Client: Which surface of this gammaproteobacterial phospholipid N-methyltransferase does my 66-residue minibinder cover?

Target: MQSSARFLKKFLDSPATVGSIIPSSRMLVSAMLSPVDWARAETIVELGAGTGVITRAIEGRRRSDSTFLAFESDPQMRAELGRRYPDALLEDDAFHMHAALERRGLENADCVISGLPFANFPRNQQAGLITAIHDALRPGGLFVAFQYTRQLQPYLDSTYGDIARRLVLFNVPPALVYICRKGE

Starting binder: QDQSIEEADEQFAEYKKRADRIASLAESAEEKGEISKDIAERVKALLKKQVDNNREFVEEYKKENQ

Here is the predicted structure of the unmutated complex.
Amino acid sequence: MQSSARFLKKFLDSPATVGSIIPSSRMLVSAMLSPVDWARAETIVELGAGTGVITRAIEGRRRSDSTFLAFESDPQMRAELGRRYPDALLEDDAFHMHAALERRGLENADCVISGLPFANFPRNQQAGLITAIHDALRPGGLFVAFQYTRQLQPYLDSTYGDIARRLVLFNVPPALVYICRKGE
Amino acid sequence: QDQSIEEADEQFAEYKKRADRIASLAESAEEKGEISKDIAERVKALLKKQVDNNREFVEEYKKENQ
Repeated sequence: MQSSARFLKKFLDSPATVGSIIPSSRMLVSAMLSPVDWARAETIVELGAGTGVITRAIEGRRRSDSTFLAFESDPQMRAELGRRYPDALLEDDAFHMHAALERRGLENADCVISGLPFANFPRNQQAGLITAIHDALRPGGLFVAFQYTRQLQPYLDSTYGDIARRLVLFNVPPALVYICRKGE
Repeated sequence: QDQSIEEADEQFAEYKKRADRIASLAESAEEKGEISKDIAERVKALLKKQVDNNREFVEEYKKENQ
């Protein structure tokens, strides 16, 4: 049957289906966003928005009266995000997220959701960003990030007292989702 | 709470089950002449590689939760 052959050939051609029967971004995004109390989240920050895969899912879950800041350093990607998501507040520099919140009259974030490739930063910048995220969160606020390695674990352990981890095997490559809660 | 070791094992079992279904589809499609032997073997090799990678990822997770 043509449908079986077409499926199998697409499977070989598509990196997204190589290790997954279900689109990998859907499973990862669900694991990242399900811990957030969307009914109560008033200020949401996304770091490393990229092409907007997680951005789209945040927009579908957040309250219409919530504030959403999306950080992306690449100006072309950021311009595309602005066109696609006109209600999102675009920012360019995750390392200055607290200043970005202050400029908009916001004291803190209820959650920070990150697609940033922390492993690509120098170690001192990884630690600094983890601290900056913690400082930007309200007491009891949530930081969620996915990583392909455990490189981030020591910095998370030293900064957050409540860390949970979830495996996402339906992803290429498989991922670990860190769910970190700031103390009250 | 961390995802439990049992939950991690269940996720891997589901992943492997779906991979096995695709491998069976490839074998059936080859037998029917719908795909070449080369395509069927490449599908199965790719599935084996991904299953092995995921098994290693789960085993490393379990070491950290001990």

Consultant: Its two helices cover the target's N-terminal helix, nearby hydrophobic loops and an arginine-bearing strand. The structures are computed, and every change in binding is a prediction rather than a measurement. Each round mutates the incumbent, the best binder so far, and is compared with it.

Client: The opening mutation is Leu46 to Glu. The leucine touches target Phe11, Leu12 and Val18. What happens?

Consultant: Predicted binding is about the same, so the starting design stays. Glutamate touches target Phe11 and Pro15, suggesting that its carbon stem replaces some of leucine's packing.

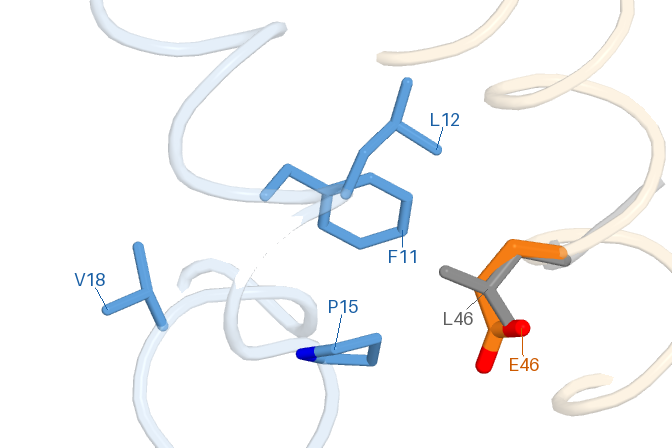
Leu46 to Glu, with the old side chain gray, the new one orange, and target Phe11, Leu12, Pro15 and Val18 blue. Each close-up shows one of several predicted models, with close polar atoms joined by dashes; the discussion ignores those that don't recur across predictions.

Client: And Glu64 to Leu? That glutamate forms salt bridges with target Arg150 and Arg165.

Consultant: The calculation is indifferent, and Glu64 remains. Leucine rests against target Arg150 and Leu176, so added hydrophobic contact may offset the lost charge pairs.

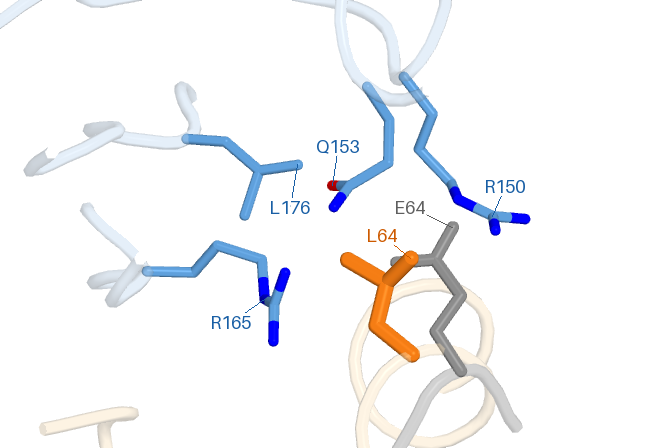
Glu64 to Leu, beside target Arg150, Arg165 and Leu176.

Client: What about Ile35 to Glu, where the binder's connecting loop meets target Ala5 and Leu8?

Consultant: Predicted binding hardly moves, and Ile35 stays. Glutamate makes no lasting contact, while binder Lys32 picks up target Met1. Perhaps this loop contributes little or can compensate.

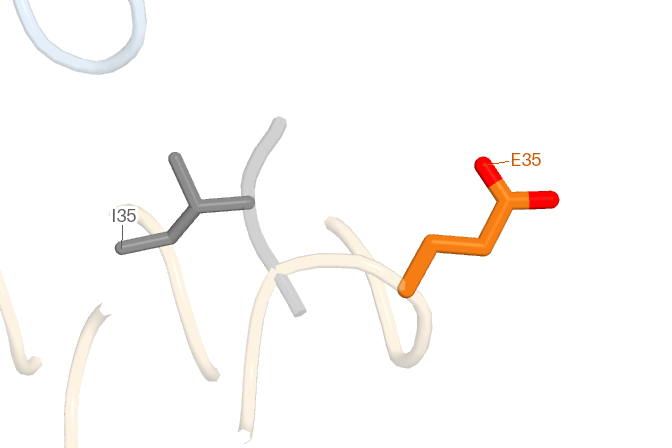
Ile35 to Glu, with the old binder overlaid on the new pose.

Client: Next is Arg18 to Lys, in the first helix. The arginine lies against target Ile21, Ile22 and Phe170.

Consultant: This is predicted to strengthen binding, and Lys18 enters the incumbent. Lysine keeps the positive charge and touches target Ile21 and Phe170, but not Ile22. The contacts do not explain the gain.

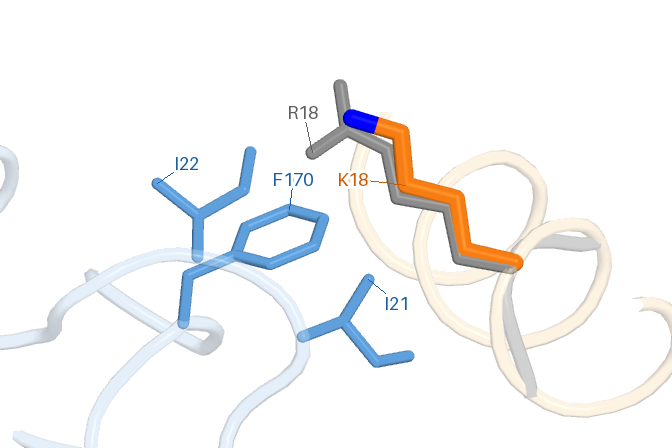
Arg18 to Lys, near target Ile21, Ile22 and Phe170.

Client: How about Gln11 to Glu, Lys18 to Arg and Gln50 to Tyr together? Gln11 hydrogen-bonds to the target backbone at Leu167 and Leu169, Lys18 touches target Ile21 and Phe170, and Gln50 grazes target Phe11, Pro15 and Val172.

Consultant: The combination is disfavored by the calculation and dropped. Glu11 keeps only the Leu169 bond, Arg18 retains lysine's partners, and Tyr50 meets target Pro15 and Ile22. Glutamate lacks glutamine's hydrogen-bond donor, a plausible cost, though no mutation is isolated here.

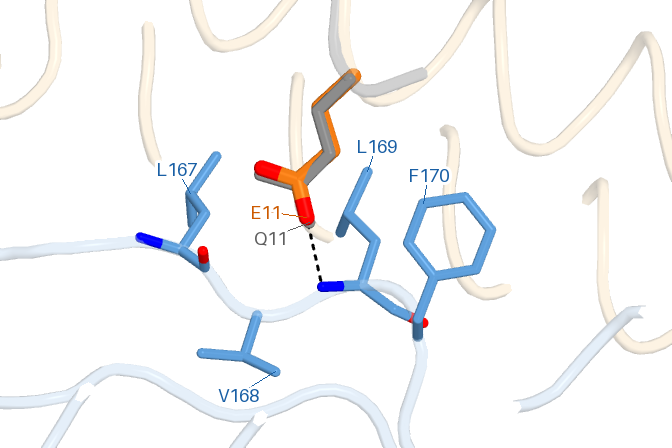
Gln11 to Glu, along target Leu167 through Phe170.

Client: What of Gln3 to Asp? Gln3 pairs backbone to backbone with target Arg165, touches Arg166 and Leu167, and hydrogen-bonds to Leu167's backbone.

Consultant: It is predicted to weaken binding greatly, so Gln3 stays. Aspartate has no stable contact, binder Asp2 loses its bonds to target Arg165, and binder Asn54 loses its bond to target Leu169. The binder's N-terminal segment seems to slip off the strand, at a cost that new bonds from binder Glu7 and Glu64 do not repay.

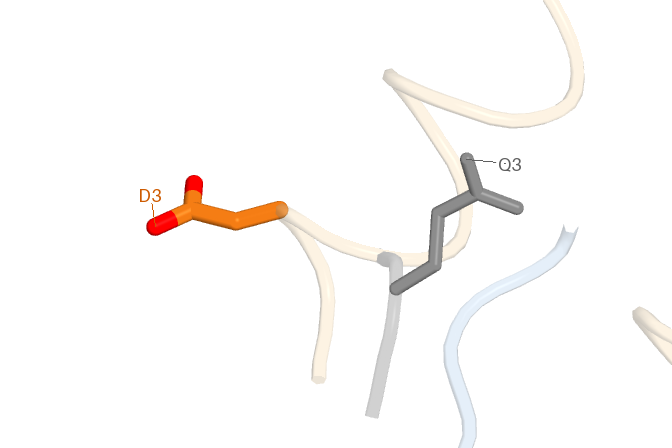
Gln3 to Asp, with the old binder superimposed on the new pose.

Client: Then come Ala8 to Val, Glu34 to Asp and Glu64 to Val. Ala8 brushes target Leu167 and Leu169, Glu34 touches target Met1, and Glu64 bridges the two target arginines.

Consultant: The calculation disfavors the set, and the incumbent stands. Val8 skims target Leu167, Asp34 skims target Ala5, and Val64 touches only target Arg150. Binder Gln3 and Phe57 also lose packing. Giving up salt bridges without compensation may hurt, but the mutations cannot be separated.

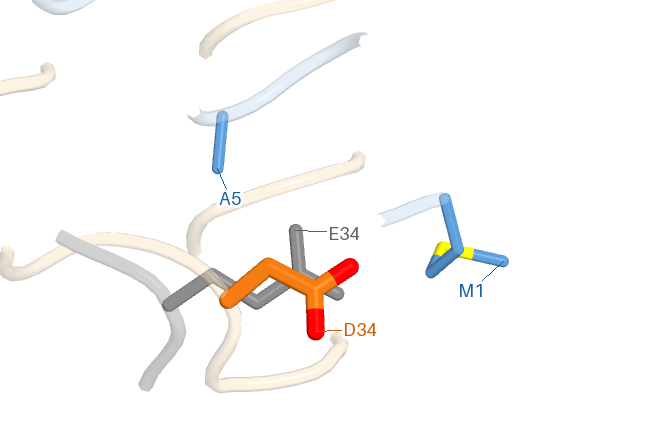
Glu34 to Asp, with target Met1 and Ala5.

Client: And Gln1 to Val, Glu60 to Asp and Asn65 to Glu? Gln1 lightly touches target Ala164 and Arg165, Glu60 forms a salt bridge with target Arg150, and Asn65 hydrogen-bonds to target Arg165.

Consultant: Together they are predicted to weaken binding, and none is kept. Glu65 gains a salt bridge to Arg165, but Val1 and Asp60 hold no steady contact, and binder Asp2 and Gln3 lose their bonds to Arg165. A loosened N-terminal segment may again contribute.

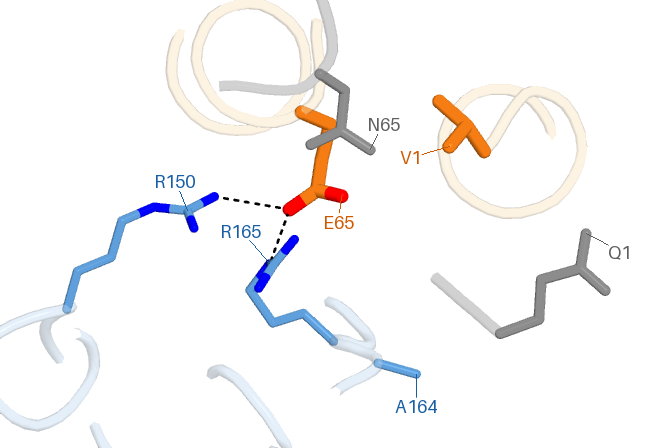
Asn65 to Glu and Gln1 to Val, around target Arg150, Ala164 and Arg165.

Client: Consider Gln3 to Met, Lys18 to Phe and Asn54 to Asp. Gln3 holds the target strand, Lys18 touches target Ile21 and Phe170, and Asn54 hydrogen-bonds to the backbone of target Leu169.

Consultant: This round is strongly disfavored by the calculation and discarded. Met3 keeps the backbone pairing but loses the bond to target Leu167, while Phe18 meets target Ile22 and Phe170. Asp54 touches target Leu169 and Pro174 without the hydrogen bond. An unpaired charge among nonpolar groups could be costly, although its share is unknown.

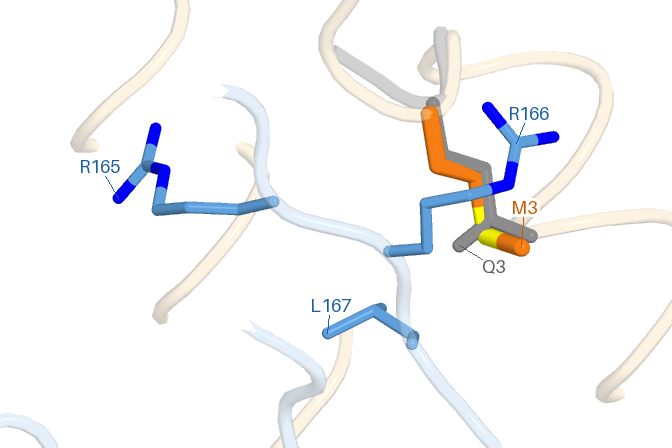
Gln3 to Met, alongside target Arg165, Arg166 and Leu167.

Client: What does Tyr61 to Trp do? The tyrosine, in the second helix, rests on target Arg165, Leu167 and Leu176.

Consultant: The calculation favors it, so Trp61 is carried forward. Tryptophan keeps those partners and adds target Arg166, while binder Phe57 trades target Ala175 for Leu169. The broader ring probably covers the strand surface more fully.

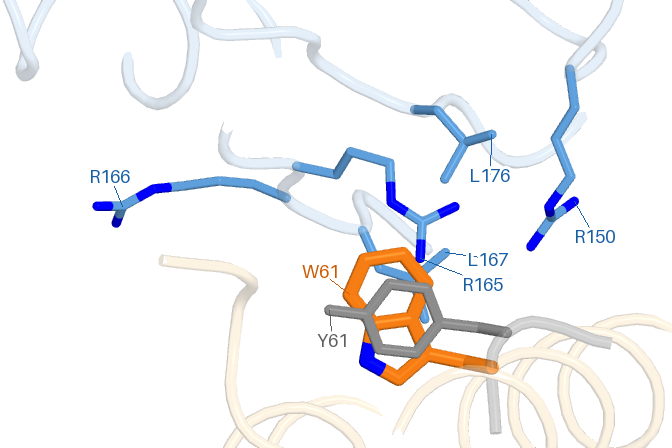
Tyr61 to Trp, with target Arg165, Arg166, Leu167 and Leu176.

Client: And Glu14 to Val, where the glutamate leans on target Phe170?

Consultant: No clear change in binding is predicted, and Glu14 stays. Valine touches the same ring, suggesting that this contact does not depend on charge.

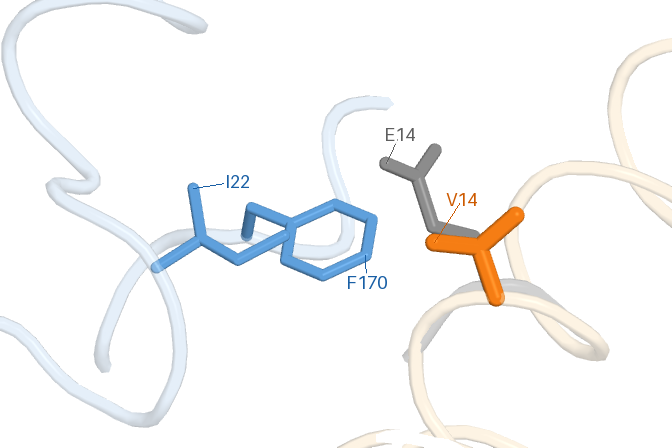
Glu14 to Val, near target Ile22 and Phe170.

Client: What about Lys18 to Arg alone? In this incumbent, the lysine touches target Ile22 and Pro23.

Consultant: The two come out level in the calculation, so Lys18 remains. Arginine contacts target Phe170 instead. Lysine's earlier advantage may therefore depend on the surrounding design, and makes a poor general rule.

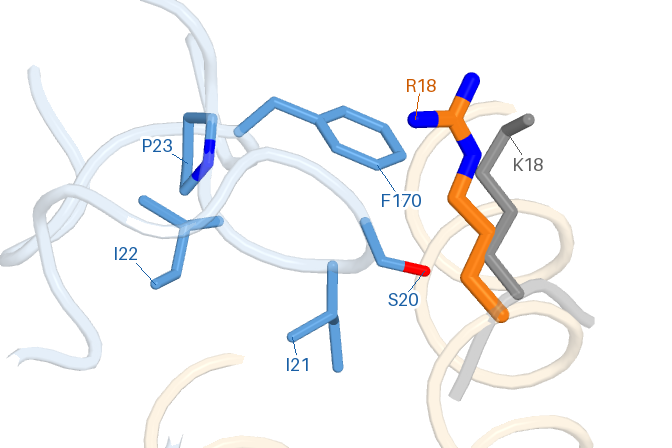
Lys18 to Arg, beside target Ile21, Ile22, Pro23 and Phe170.

Client: How does Val58 to Arg fare? The valine sits against target Leu169.

Consultant: Binding is predicted to weaken, and Val58 is retained. Arginine loses that contact and only grazes target Leu167. A long, charged side chain probably suits this hydrophobic spot less than a compact, nonpolar one.

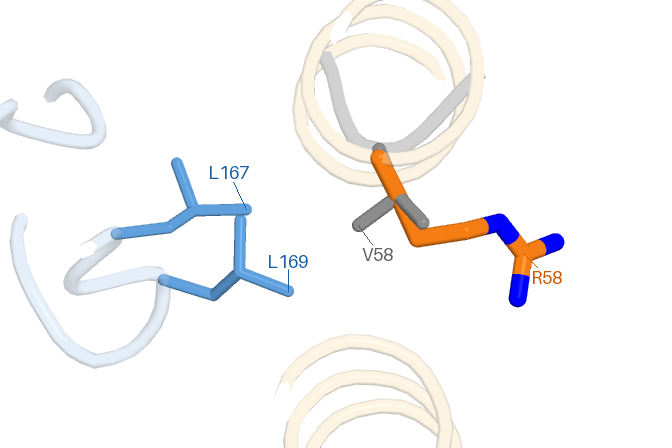
Val58 to Arg, by target Leu167 and Leu169.

Client: And Glu64 to Asp, at the position bridging target Arg150 and Arg165?

Consultant: It is disfavored by the calculation, leaving Glu64 in place. Aspartate, one carbon shorter, keeps only the Arg150 bridge. Leucine gives up both without penalty but reaches target Leu176, so aspartate's problem may be losing a bridge while adding no packing of its own.

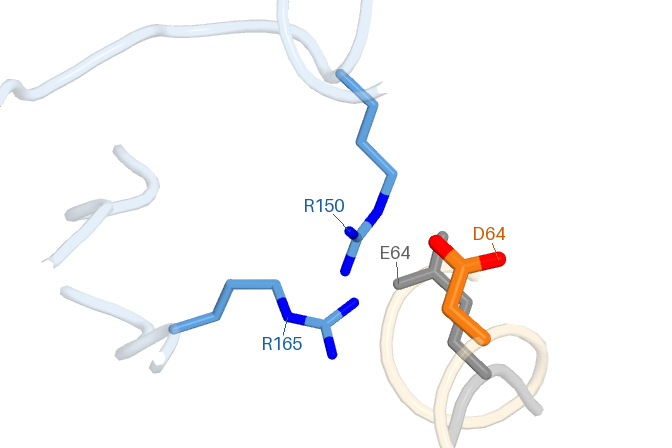
Glu64 to Asp, with target Arg150 and Arg165.

Client: What about Gln3 to Met, Tyr15 to Phe and Gln50 to Arg? Gln3 bonds to target Arg165 and Leu167, Tyr15 touches target Ile22, Leu169 and Phe170, and Gln50 touches target Val18.

Consultant: The trio is predicted to strengthen binding and joins the incumbent. Met3 keeps the backbone pairing and adds contact with target Arg166, though the Leu167 hydrogen bond goes. Phe15 touches only Phe170. Arg50 hydrogen-bonds to the target backbone at Val18, Leu169 and Asn171. Its long, donor-rich side chain may help by linking two target loops, but the credit belongs to the set.

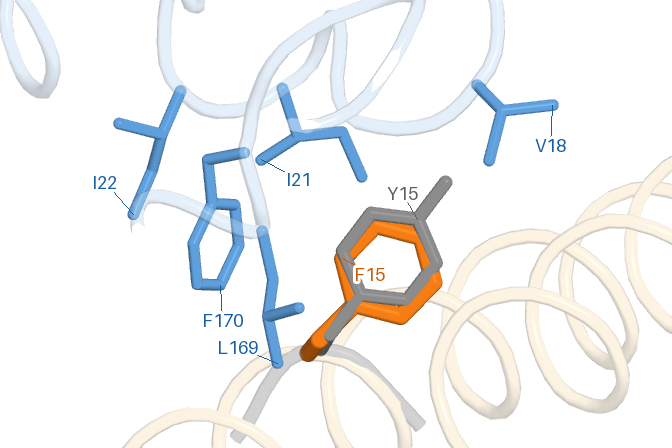
Tyr15 to Phe, among target Val18, Ile21, Ile22, Leu169 and Phe170.

Client: Which design is best overall?

Consultant: That incumbent, which the calculation strongly favors over the start. It carries Gln3 to Met, Tyr15 to Phe, Arg18 to Lys, Gln50 to Arg and Tyr61 to Trp.

Final binder: QDMSIEEADEQFAEFKKKADRIASLAESAEEKGEISKDIAERVKALLKKRVDNNREFVEEWKKENQ

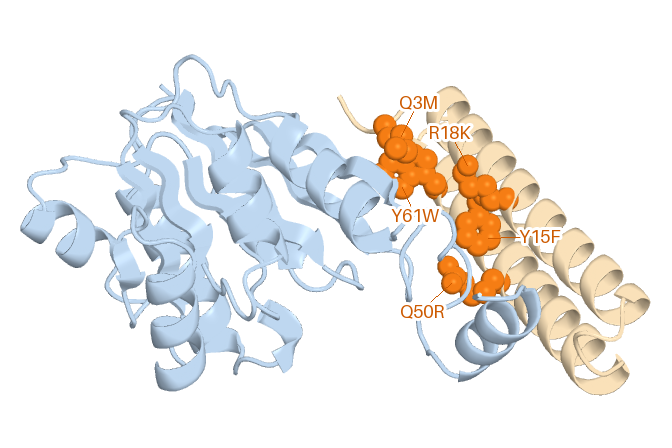
The final complex, with the target pale blue, the binder pale orange and the mutated side chains as orange spheres.

Client: So what does this target want from a binder?

Consultant: The predictions favor hydrophobic coverage combined with hydrogen bonds to the target backbone. Nonpolar binder residues Leu25, Ile39, Val43 and Leu47 cover the target's N-terminal helix, though no round tests them. A broad aromatic at binder position 61 suits the strand surface, and a compact hydrophobe at 58 suits target Leu169.

The favored binder also pairs its backbone at position 3 with target Arg165, offers hydrogen-bond donors at 11, 50 and 54, and meets the target's arginines with acids at 2, 60 and 64, although leucine serves about as well at 64. Binder positions 14, 35 and 46 tolerate the substitutions tried.

The predictions argue against aspartate at 3 or 64 and arginine at 58. Less certainly, since those mutations come in groups, they also discourage turning the amides at 11 and 54 into acids.